Substitutions in a minibinder against a DUF402 domain-containing protein

The target is a DUF402 domain-containing protein from Actinomycetota.

Target sequence: MTTGRPPAPPYIGEGPHALWHVSEDPTIERFVPHVPASNRDAPPAVWAIDTRHLPTFWFPRDCPRGCIWLSGRESADDRERFFGDTDADRIHVIEQSWLPAVQTTTLHLYRLPESSFARHDVGGYWTSSTAVEPIERLEIDDLVGRHAGAGIELRITPSIWPWWRQVAASTLDFSGSRLRNAAPHPLAVS

Starting binder sequence: MYSREEIKEVFEKFKKDYKKYGFDEDEVFEDFLAMVSNMGVKSEEEAERLLKRFSRHYSDPPY

The two are predicted to dock like this:
């Protein structure tokens, strides 16, 4: 029997599941709790994401992106509005200026031992107050192809803001990352 | 519509909500500024509702 862990299946619920840290750095041997520079009172933490939410990190670190998925908590109207013309149950959106970076970035998925992690209040995150060593490192590239192979609809658009405005007003679950790096959209303010 | 200073004042009203989650406050503010500036927010009440909803779904950990 192999002791290596296969990729965890999509997980629904609060039970044990695979935890990951995504980095562009292939050389990490140990994850040490970190305190944010502008939140000095925060407890030091190692941050991990569960397998269900892991695809929201299939991007260069600084890439602005919006991710939505069907969770069953959305209204029937929003399910039809956002997903009625696709077979995908997840949609990820980036701005076209980021496509070259997405096409060329290699990521390293570090599998973390679960025992010291507690579920964070938001976002599929888990945090550990103690240092951990990864138990596995997976290298992934071809992130456009990886989205396609996972059945995730990847949209490449001039601006994220018209779409994000609709998402933010919806009943969908979503993840928005690095939105500060998205290009300004002058028409969105009129 | 809103100046950076006006958006900062709204942000400061909700700072405790996401400070407790352990996020980097400067990064959260810059994300909120981008959203308010680019999403056609038309009232203070709308900005507050947006910030509250976004804080439940914020996904930029400080690592």
């Amino acid at each position: 029997m192999t002791t290596g862990r296969p990729p965890a299946p999509p997980y629904i619920g609060e039970g044990p599941h695979a935890l990951w840290h995504v980095s562009e750095d292939p050389t990490i041997e140990r994850f040490v709790p970190h305190v944010p520079a502008s939140n000095r009172d925060a407890p030091p933490a190692v941050w991990a994401i569960d397998t269900r939410h892991l695809p929201t990190f299939w991007f260069p670190r600084d890439c602005p992106r919006g991710c939505i998925w069907l969770s069953g908590r959305e209204s029937a109207d929003d399910r039809e509005r956002f997903f009625g013309d696709t077979d995908a149950d997840r949609i990820h959106v980036i701005e076209q200026s980021w496509l070259p970076a997405v096409q060329t970035t290699t990521l390293h998925l570090y599998r973390l031992p679960e025992s010291s992690f507690a579920r964070h209040d938001v976002g599929g995150y888990w945090t550990s107050s103690t240092a951990v060593e990864p138990i596995e490192r997976l290298e992934i590239d071809d992130l456009v192809g990886r989205h396609a192979g996972a059945g995730i609809e990847l949209r490449i658009t001039p601006s994220i803001w018209p779409w994000w405005r609709q998402v933010a007003a919806s009943t969908l679950d979503f993840s928005g990352s690095r939105l500060r790096n998205a290009a300004p959209h002058p028409l969105a303010v009129s | 519509m809103y100046s950076r200073e006006e958006i900062k004042e709204v942000f400061e009203k909700f700072k405790k909500d996401y400070k407790k989650y352990g996020f980097d406050e400067d990064e959260v503010f810059e994300d909120f500024l981008a959203m308010v500036s680019n999403m056609g927010v038309k009232s203070e009440e709308e900005a507050e509702r947006l910030l509250k909803r976004f804080s439940r779904h914020y996904s930029d950990p400080p690592y």

Every complex here is a computed model, and every binding outcome is a prediction rather than a measurement.

1. Problem: What happens with Asp24Leu, in the loop after the binder's first helix, and Phe54Tyr, in its third helix? Solution: Computed binding goes down. Asp24 hydrogen-bonds to target Ser38 and rests against Pro36, whereas leucine, with no polar group, only grazes target Asn39. Tyr54 gives up phenylalanine's packing against target Phe174. Either loss could be responsible, and the starting sequence remains the working design.

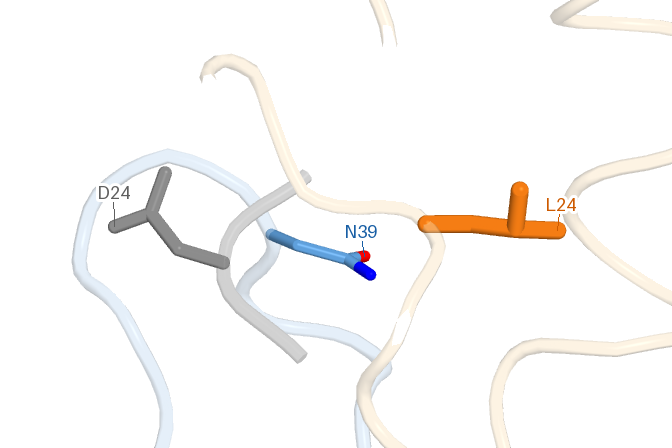
Asp24Leu near target Asn39, with the old binder overlaid on the new pose, the old side chain gray, the new one orange and target residues blue. Each close-up shows one of several predicted models, with close polar atoms joined by dashes; only those that persist from model to model count as bonds in the text.

2. Problem: How does the binder respond to Arg53Lys and Arg56Pro in the third helix, with Pro62Val in the C-terminal tail? Solution: Computed binding stays about level, and nothing is kept. Unlike proline, Val62 has a backbone NH, and it pairs with the backbone of target Val22 while extending its packing from Trp47 to Ala48, Ile49, Phe57 and Tyr125. Lys53, however, loses arginine's hydrogen bond to target Leu172, and Pro56, though it meets target Val122, may strain its helix. Gains and costs may cancel.

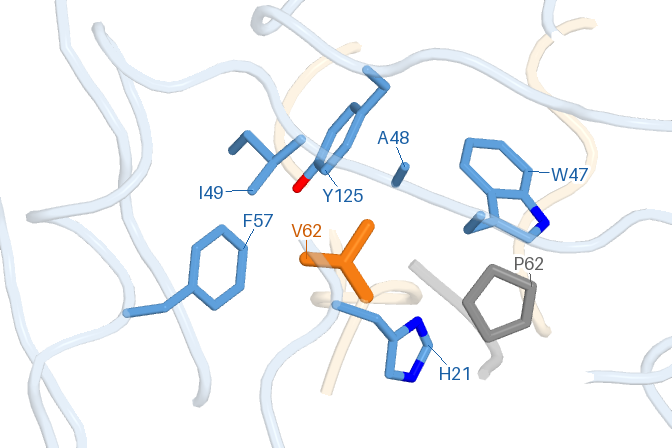
Pro62Val among target Trp47, Ile49, Phe57 and Tyr125, with the old binder overlaid.

3. Problem: What about Glu25Lys at the start of the second helix, Gly40Leu in the loop after it, and Pro62Arg? Solution: Computed binding goes down sharply. Lys25 loses glutamate's backbone hydrogen bond to target Ser38 and its packing on Asn39. Leu40 reaches target His185 and Leu187, while Arg62 trades target Trp47 for Phe57. A positive charge may suit that largely nonpolar patch poorly, but the blame cannot be apportioned.

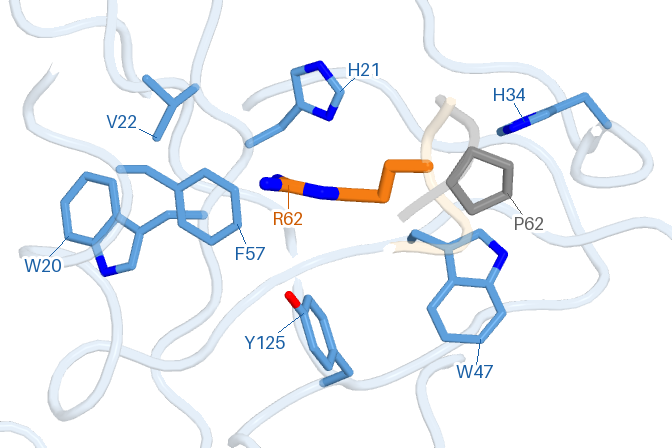
Pro62Arg near target Trp47 and Phe57.

4. Problem: Do Ser3Thr near the N-terminus, His57Arg in the third helix and Ser59Gly in the tail matter? Solution: Computed binding hardly moves, so the working design stands. Position 3 has no lasting target contact either way, and Arg57 lies against target Phe174 as histidine does. Gly59 keeps a backbone hydrogen bond to target Tyr125 but drops serine's bonds to Ser175 and Gly176, which suggests that the hydroxyl is dispensable.

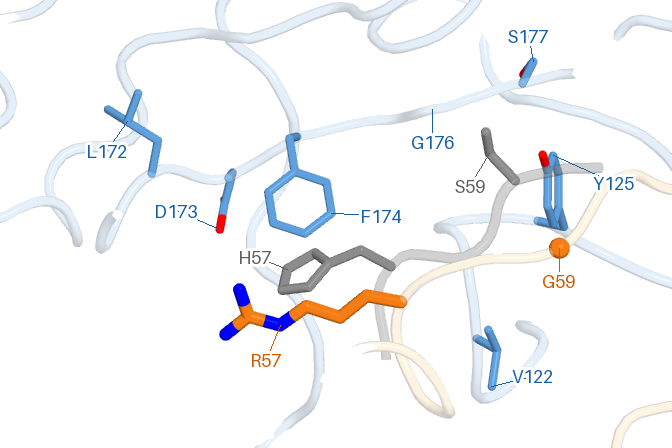
Ser59Gly and His57Arg near target Tyr125, Phe174 and Gly176.

5. Problem: What follows from Tyr21Ser in the first helix and Tyr63Trp at the C-terminus? Solution: There is no real change in computed binding, and neither is kept. Ser21 retains the backbone hydrogen bond to target His120 but loses the ring's packing on His120, Asp121 and Val122. Trp63 spreads beyond tyrosine's partners, target His21 and Arg61, onto Trp47, Ala48, Phe57 and Tyr125. One aromatic surface may compensate for the other.

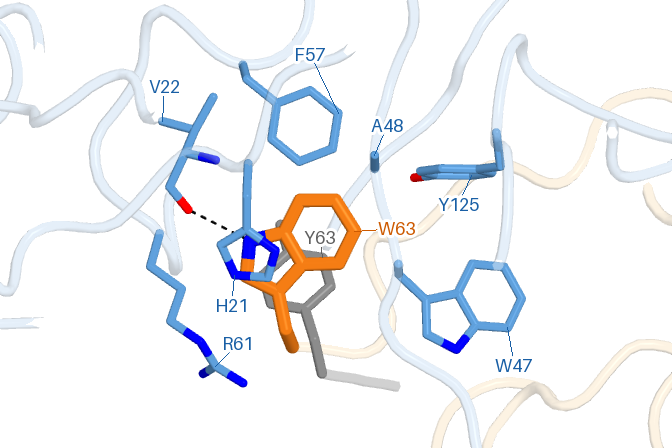
Tyr63Trp among target His21, Trp47, Phe57 and Arg61.

6. Problem: Where do Ala34Leu in the second helix, Arg56Gly and Tyr63Gly take the design? Solution: Down goes computed binding, by a wide margin. Ala34 sits against target Trp161, but the larger leucine meets Arg180 instead, and binder Glu27 loses its salt bridge to that arginine. Gly63 abandons tyrosine's hold on target His21 and Arg61. Position 56 scarcely reaches the target either way, though glycine could loosen the helix.

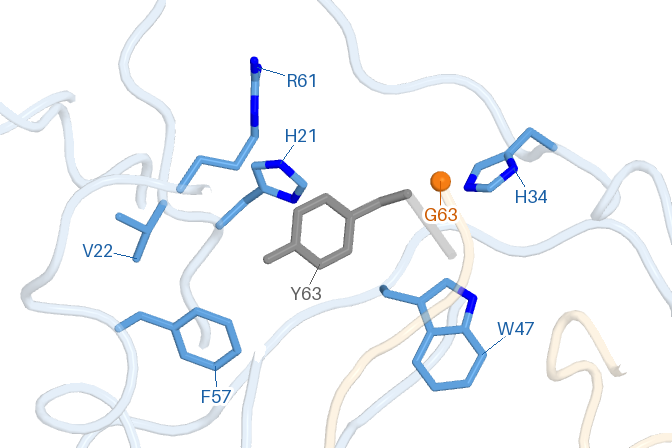
Tyr63Gly near target His21, His34 and Arg61.

7. Problem: What is the effect of combining Glu25Leu, Pro62Val and Tyr63Gln? Solution: Computed binding goes up, and all three enter the working design. Leu25 keeps the backbone bond to target Ser38 and adds packing there. Val62 again pairs with target Val22 and fills the patch around Trp47. Gln63 leaves target His21, and its amide hydrogen-bonds to target Arg65 and the backbones of Phe57 and Phe59. The tail seems better anchored, but Val62 brings no net gain in design 2, so the credit belongs to the combination.

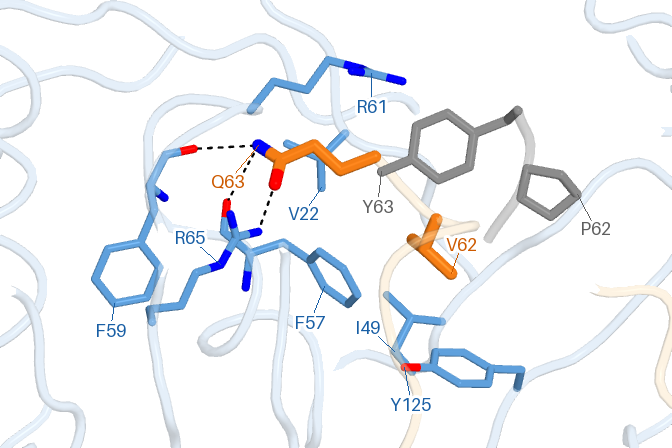
Tyr63Gln and Pro62Val among target Val22, Ile49, Phe57 and Arg65, with the old binder overlaid.

8. Problem: How does this working design take Asp31Gln in the second helix, with Val62Tyr and Gln63Glu? Solution: Computed binding goes down. Gln31 still bonds to the target backbone but, being neutral, forfeits the salt bridge to Arg180. Tyr62, perhaps too large for valine's niche, packs only against target His21. Glu63 gains a salt bridge to target Arg61, but lacks the amide NH₂ to donate to backbone carbonyls and loses glutamine's hydrogen bonds.

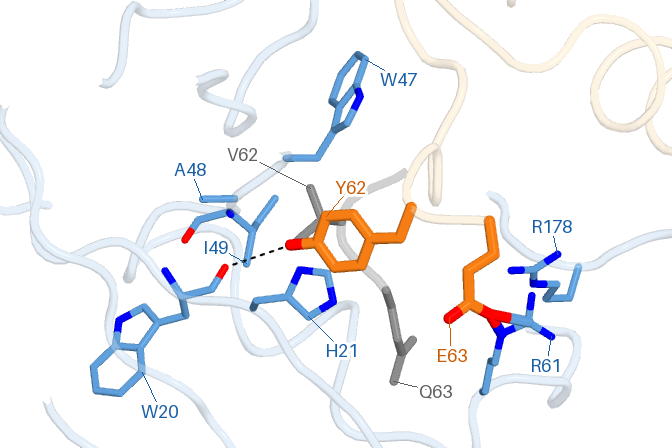
Val62Tyr and Gln63Glu near target His21, Trp47 and Arg61, with the old binder overlaid.

9. Problem: What do Leu25Ser, Ala34Leu and Met39Arg, in and just after the second helix, do together? Solution: Computed binding goes down steeply, and the model cannot place the binder reliably, so the new contacts are unknown. In the working design, Leu25 covers target Ser38 and Asn39, Ala34 touches Trp161, and Met39 nestles against Trp161, Trp164 and Arg165. An arginine there would bring like charges together, which is only one possible cause.

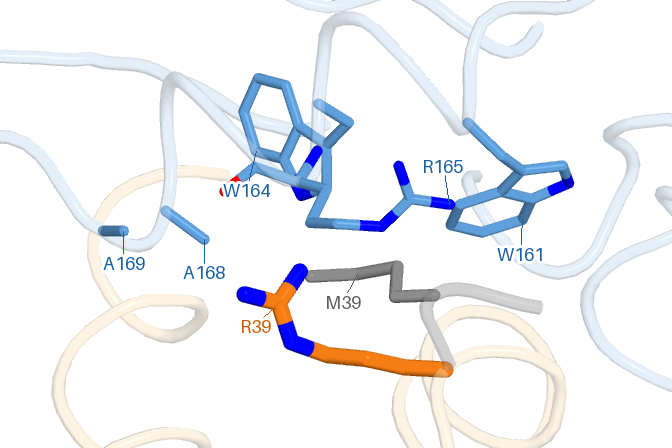
Met39Arg near target Trp161, Trp164 and Arg165, with the variant overlaid on the earlier pose.

10. Problem: What comes of Arg49Lys in the third helix together with Ser59Gly? Solution: Computed binding goes up, and both are carried forward. Neither residue at binder position 49 holds a steady target contact. Ser59 reaches target Ser175, Gly176 and Ser177 through its hydroxyl, whereas Gly59 bonds to Gly176 and Ser177 through its own backbone, and binder Pro61 settles against target Tyr125. Glycine may let this tail lie closer, although the level outcome of design 4 suggests that context matters.

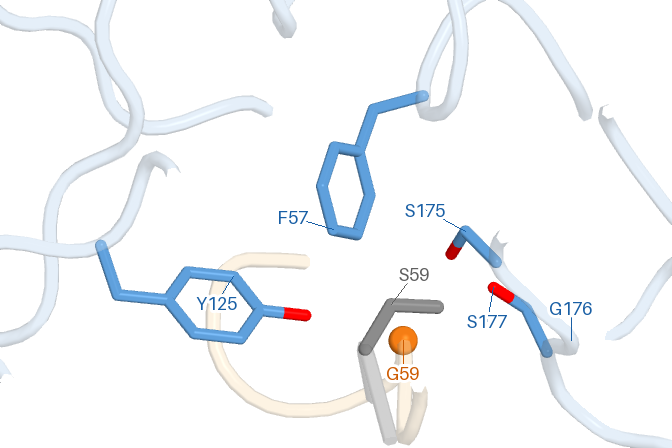
Ser59Gly beside target Tyr125, Gly176 and Ser177.

11. Problem: How do Glu30Pro and Ala34Ile in the second helix fare with Asp60Met in the tail? Solution: The drop in computed binding is large. Asp60 forms salt bridges with target Arg178 and Arg180, while uncharged methionine turns to Trp47 and Tyr125. Pro30 still touches target Arg180 and Ile34 still touches Trp161, but a proline and a β-branched residue may distort the helix. Binder Tyr21 also loses its contacts with the target's His120 loop.

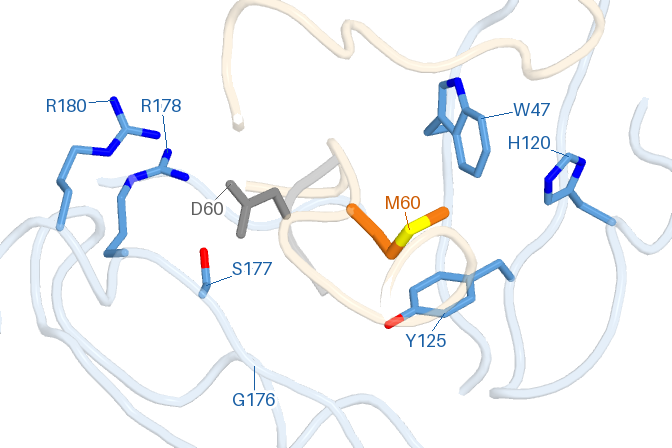
Asp60Met near target Trp47, Tyr125, Arg178 and Arg180.

12. Problem: What happens with Glu27Asp in the second helix and Asp60Asn? Solution: Computed binding goes down. Asp27 keeps the salt bridge to target Arg180 and adds one to Arg178. Asn60 loses its bridges to both and packs against target Phe57 instead. Since asparagine is nearly the shape of aspartate, the missing charge is a plausible cause.

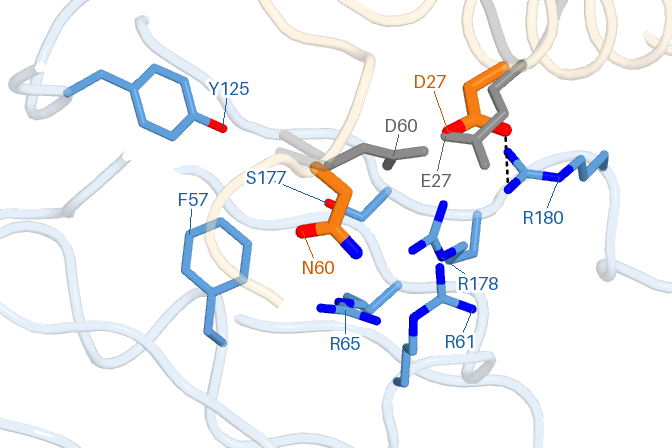
Asp60Asn and Glu27Asp near target Phe57, Arg178 and Arg180.

13. Problem: What is the result of Asp24Tyr with Asn38His, at the end of the second helix? Solution: Computed binding goes down a long way, and the binder shifts position. Tyr24 leaves target Pro36 and Ser38 for Trp47 and His120, while binder Lys19 and Tyr21 lose their backbone hydrogen bonds to the target. His38 keeps asparagine's contacts with target Trp161 and His185 and adds Leu187 and Ala188. The rings find new partners, apparently at the expense of the overall fit.

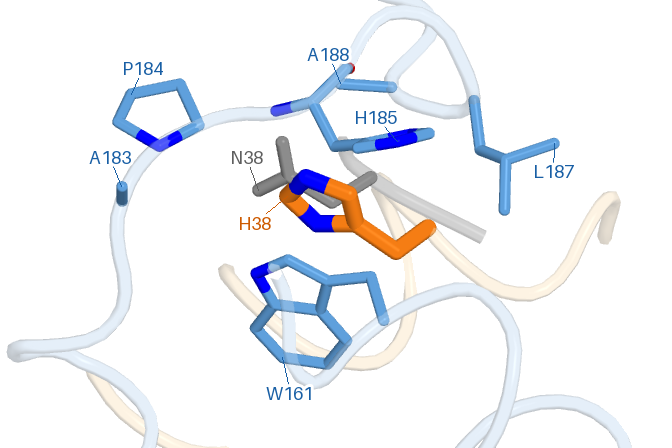
Asn38His among target Trp161, His185, Leu187 and Ala188.

14. Problem: What if Asp60Asn is paired with Arg56Pro? Solution: Computed binding goes down with this pair too. Pro56 exchanges arginine's hydrogen bond to the backbone of target Asp121 for packing on Val122. Asn60 stays beside target Arg178 and bonds to Ser177, but both salt bridges are gone. Arg56Pro appears without net harm in design 2, so suspicion falls mainly on the lost charge.

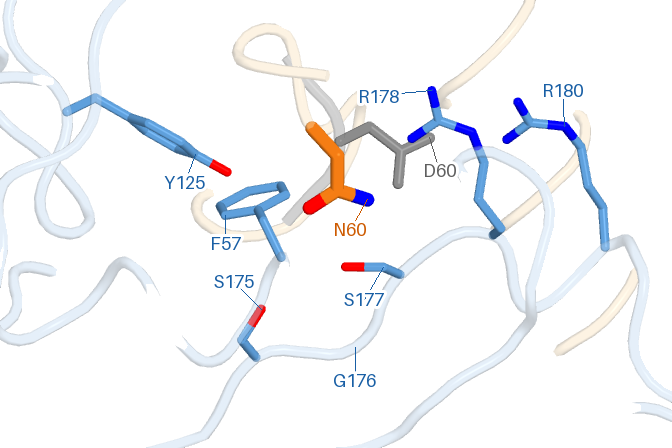
Asp60Asn near target Ser177, Arg178 and Arg180.

15. Problem: How does Glu27Asp do alongside Met35Thr, also in the second helix? Solution: The pair sends computed binding down. Asp27 preserves glutamate's contacts with target Arg180. Met35, however, reaches target Trp161, Trp164 and Leu179, and short, polar threonine barely gets there. Binder Asp31 and Phe54 lose target Leu179 as well, so a loosened hydrophobic cluster is the likelier explanation.

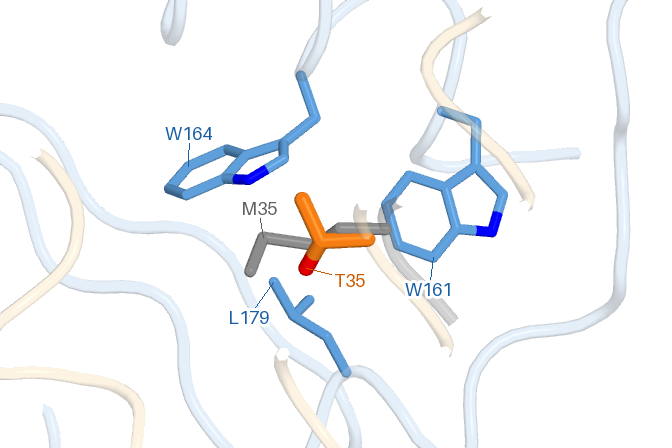
Met35Thr facing target Trp161, Trp164 and Leu179.

16. Problem: What do Asp31Trp, Met35Val and Ser37Phe, all in the second helix, produce? Solution: Computed binding goes down heavily. Trp31 still packs on target Leu179 but loses the salt bridge to Arg180 and the hydrogen bonds to both residues' backbones. Val35 reaches only target Trp161, and Phe37, like serine, merely skims Ala188 and Val189. Greater hydrophobicity seems no replacement for charge pairing and reach.

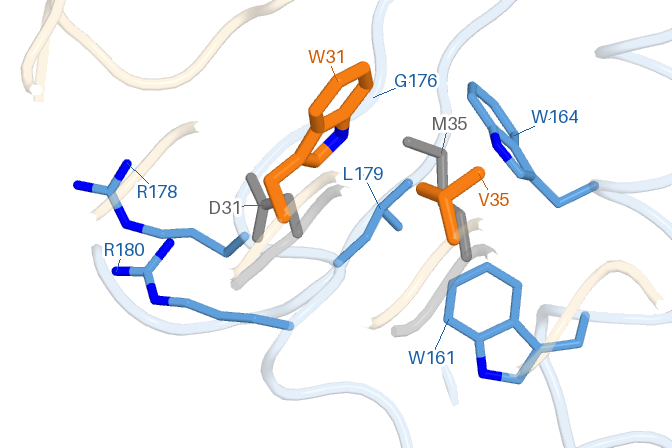
Asp31Trp and Met35Val near target Trp161, Leu179 and Arg180.

17. Problem: What about Ala34Trp, Asn38Leu and His57Tyr? Solution: Computed binding ends up far lower. Trp34 and Leu38 both stay on target Trp161, but leucine cannot make asparagine's hydrogen bond to the His185 backbone. Tyr57 gains target Val122 and Asp173 while losing histidine's bonds to Phe174 and Gly176. Binder Tyr21 again leaves the target's His120 loop, possibly because the added bulk prevents close seating.

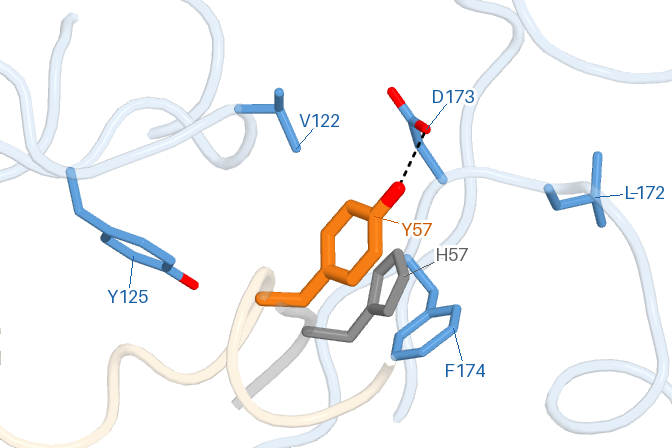
His57Tyr among target Val122, Asp173 and Phe174.

18. Problem: What happens when Asn38Leu accompanies Asp26Asn, early in the second helix? Solution: Computed binding goes down markedly. Asn26 keeps aspartate's contacts with target Ser38, while Leu38 packs on target Trp161 and Pro184 without bonding to His185. That lost bond may matter, but design 13 retains it and also fares badly, and position 26 loses a charge here. The contacts do not fully explain so large a drop.

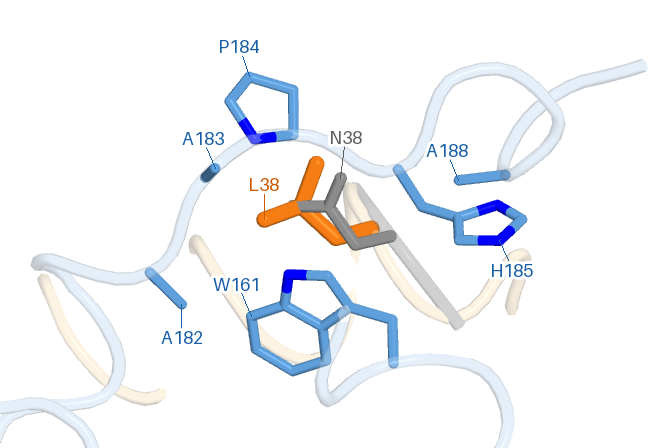
Asn38Leu near target Trp161, Pro184 and His185.

The best overall is design 10, carrying Glu25Leu, Arg49Lys, Ser59Gly, Pro62Val and Tyr63Gln. Its computed binding is far above that of the start, and its interface is predicted with confidence.

Final binder sequence: MYSREEIKEVFEKFKKDYKKYGFDLDEVFEDFLAMVSNMGVKSEEEAEKLLKRFSRHYGDPVQ

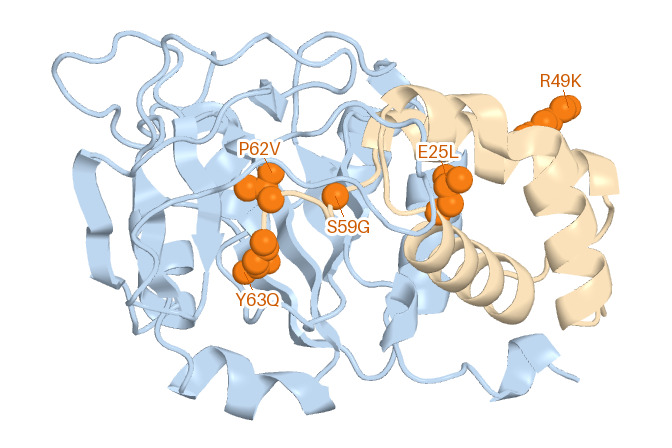
The final complex, with the target pale blue, the binder pale orange and side chains that differ from the start as orange spheres.

What does this target want? Since the substitutions all come in groups, the preferences at single positions are inferences. The predictions favor acidic side chains at binder positions 27, 31 and 60, facing target Arg178 and Arg180. Against target Trp161 and Trp164, they favor a small Ala34, a compact, polar Asn38 and long, flexible methionines at 35 and 39, with binder Phe54 packing alongside. Binder Tyr21 covers the target's His120 loop, while Asp24 and Leu25 hold the loop around target Ser38.

In the tail, the predictions favor Gly59 close to the target backbone, a modest hydrophobic Val62 beside target Trp47, and a Gln63 amide that both donates and accepts hydrogen bonds. They disfavor removing the charge at binder position 31 or 60, enlarging 34, shortening 35, putting bulkier residues at 24 or 38, and placing arginine or tyrosine at 62.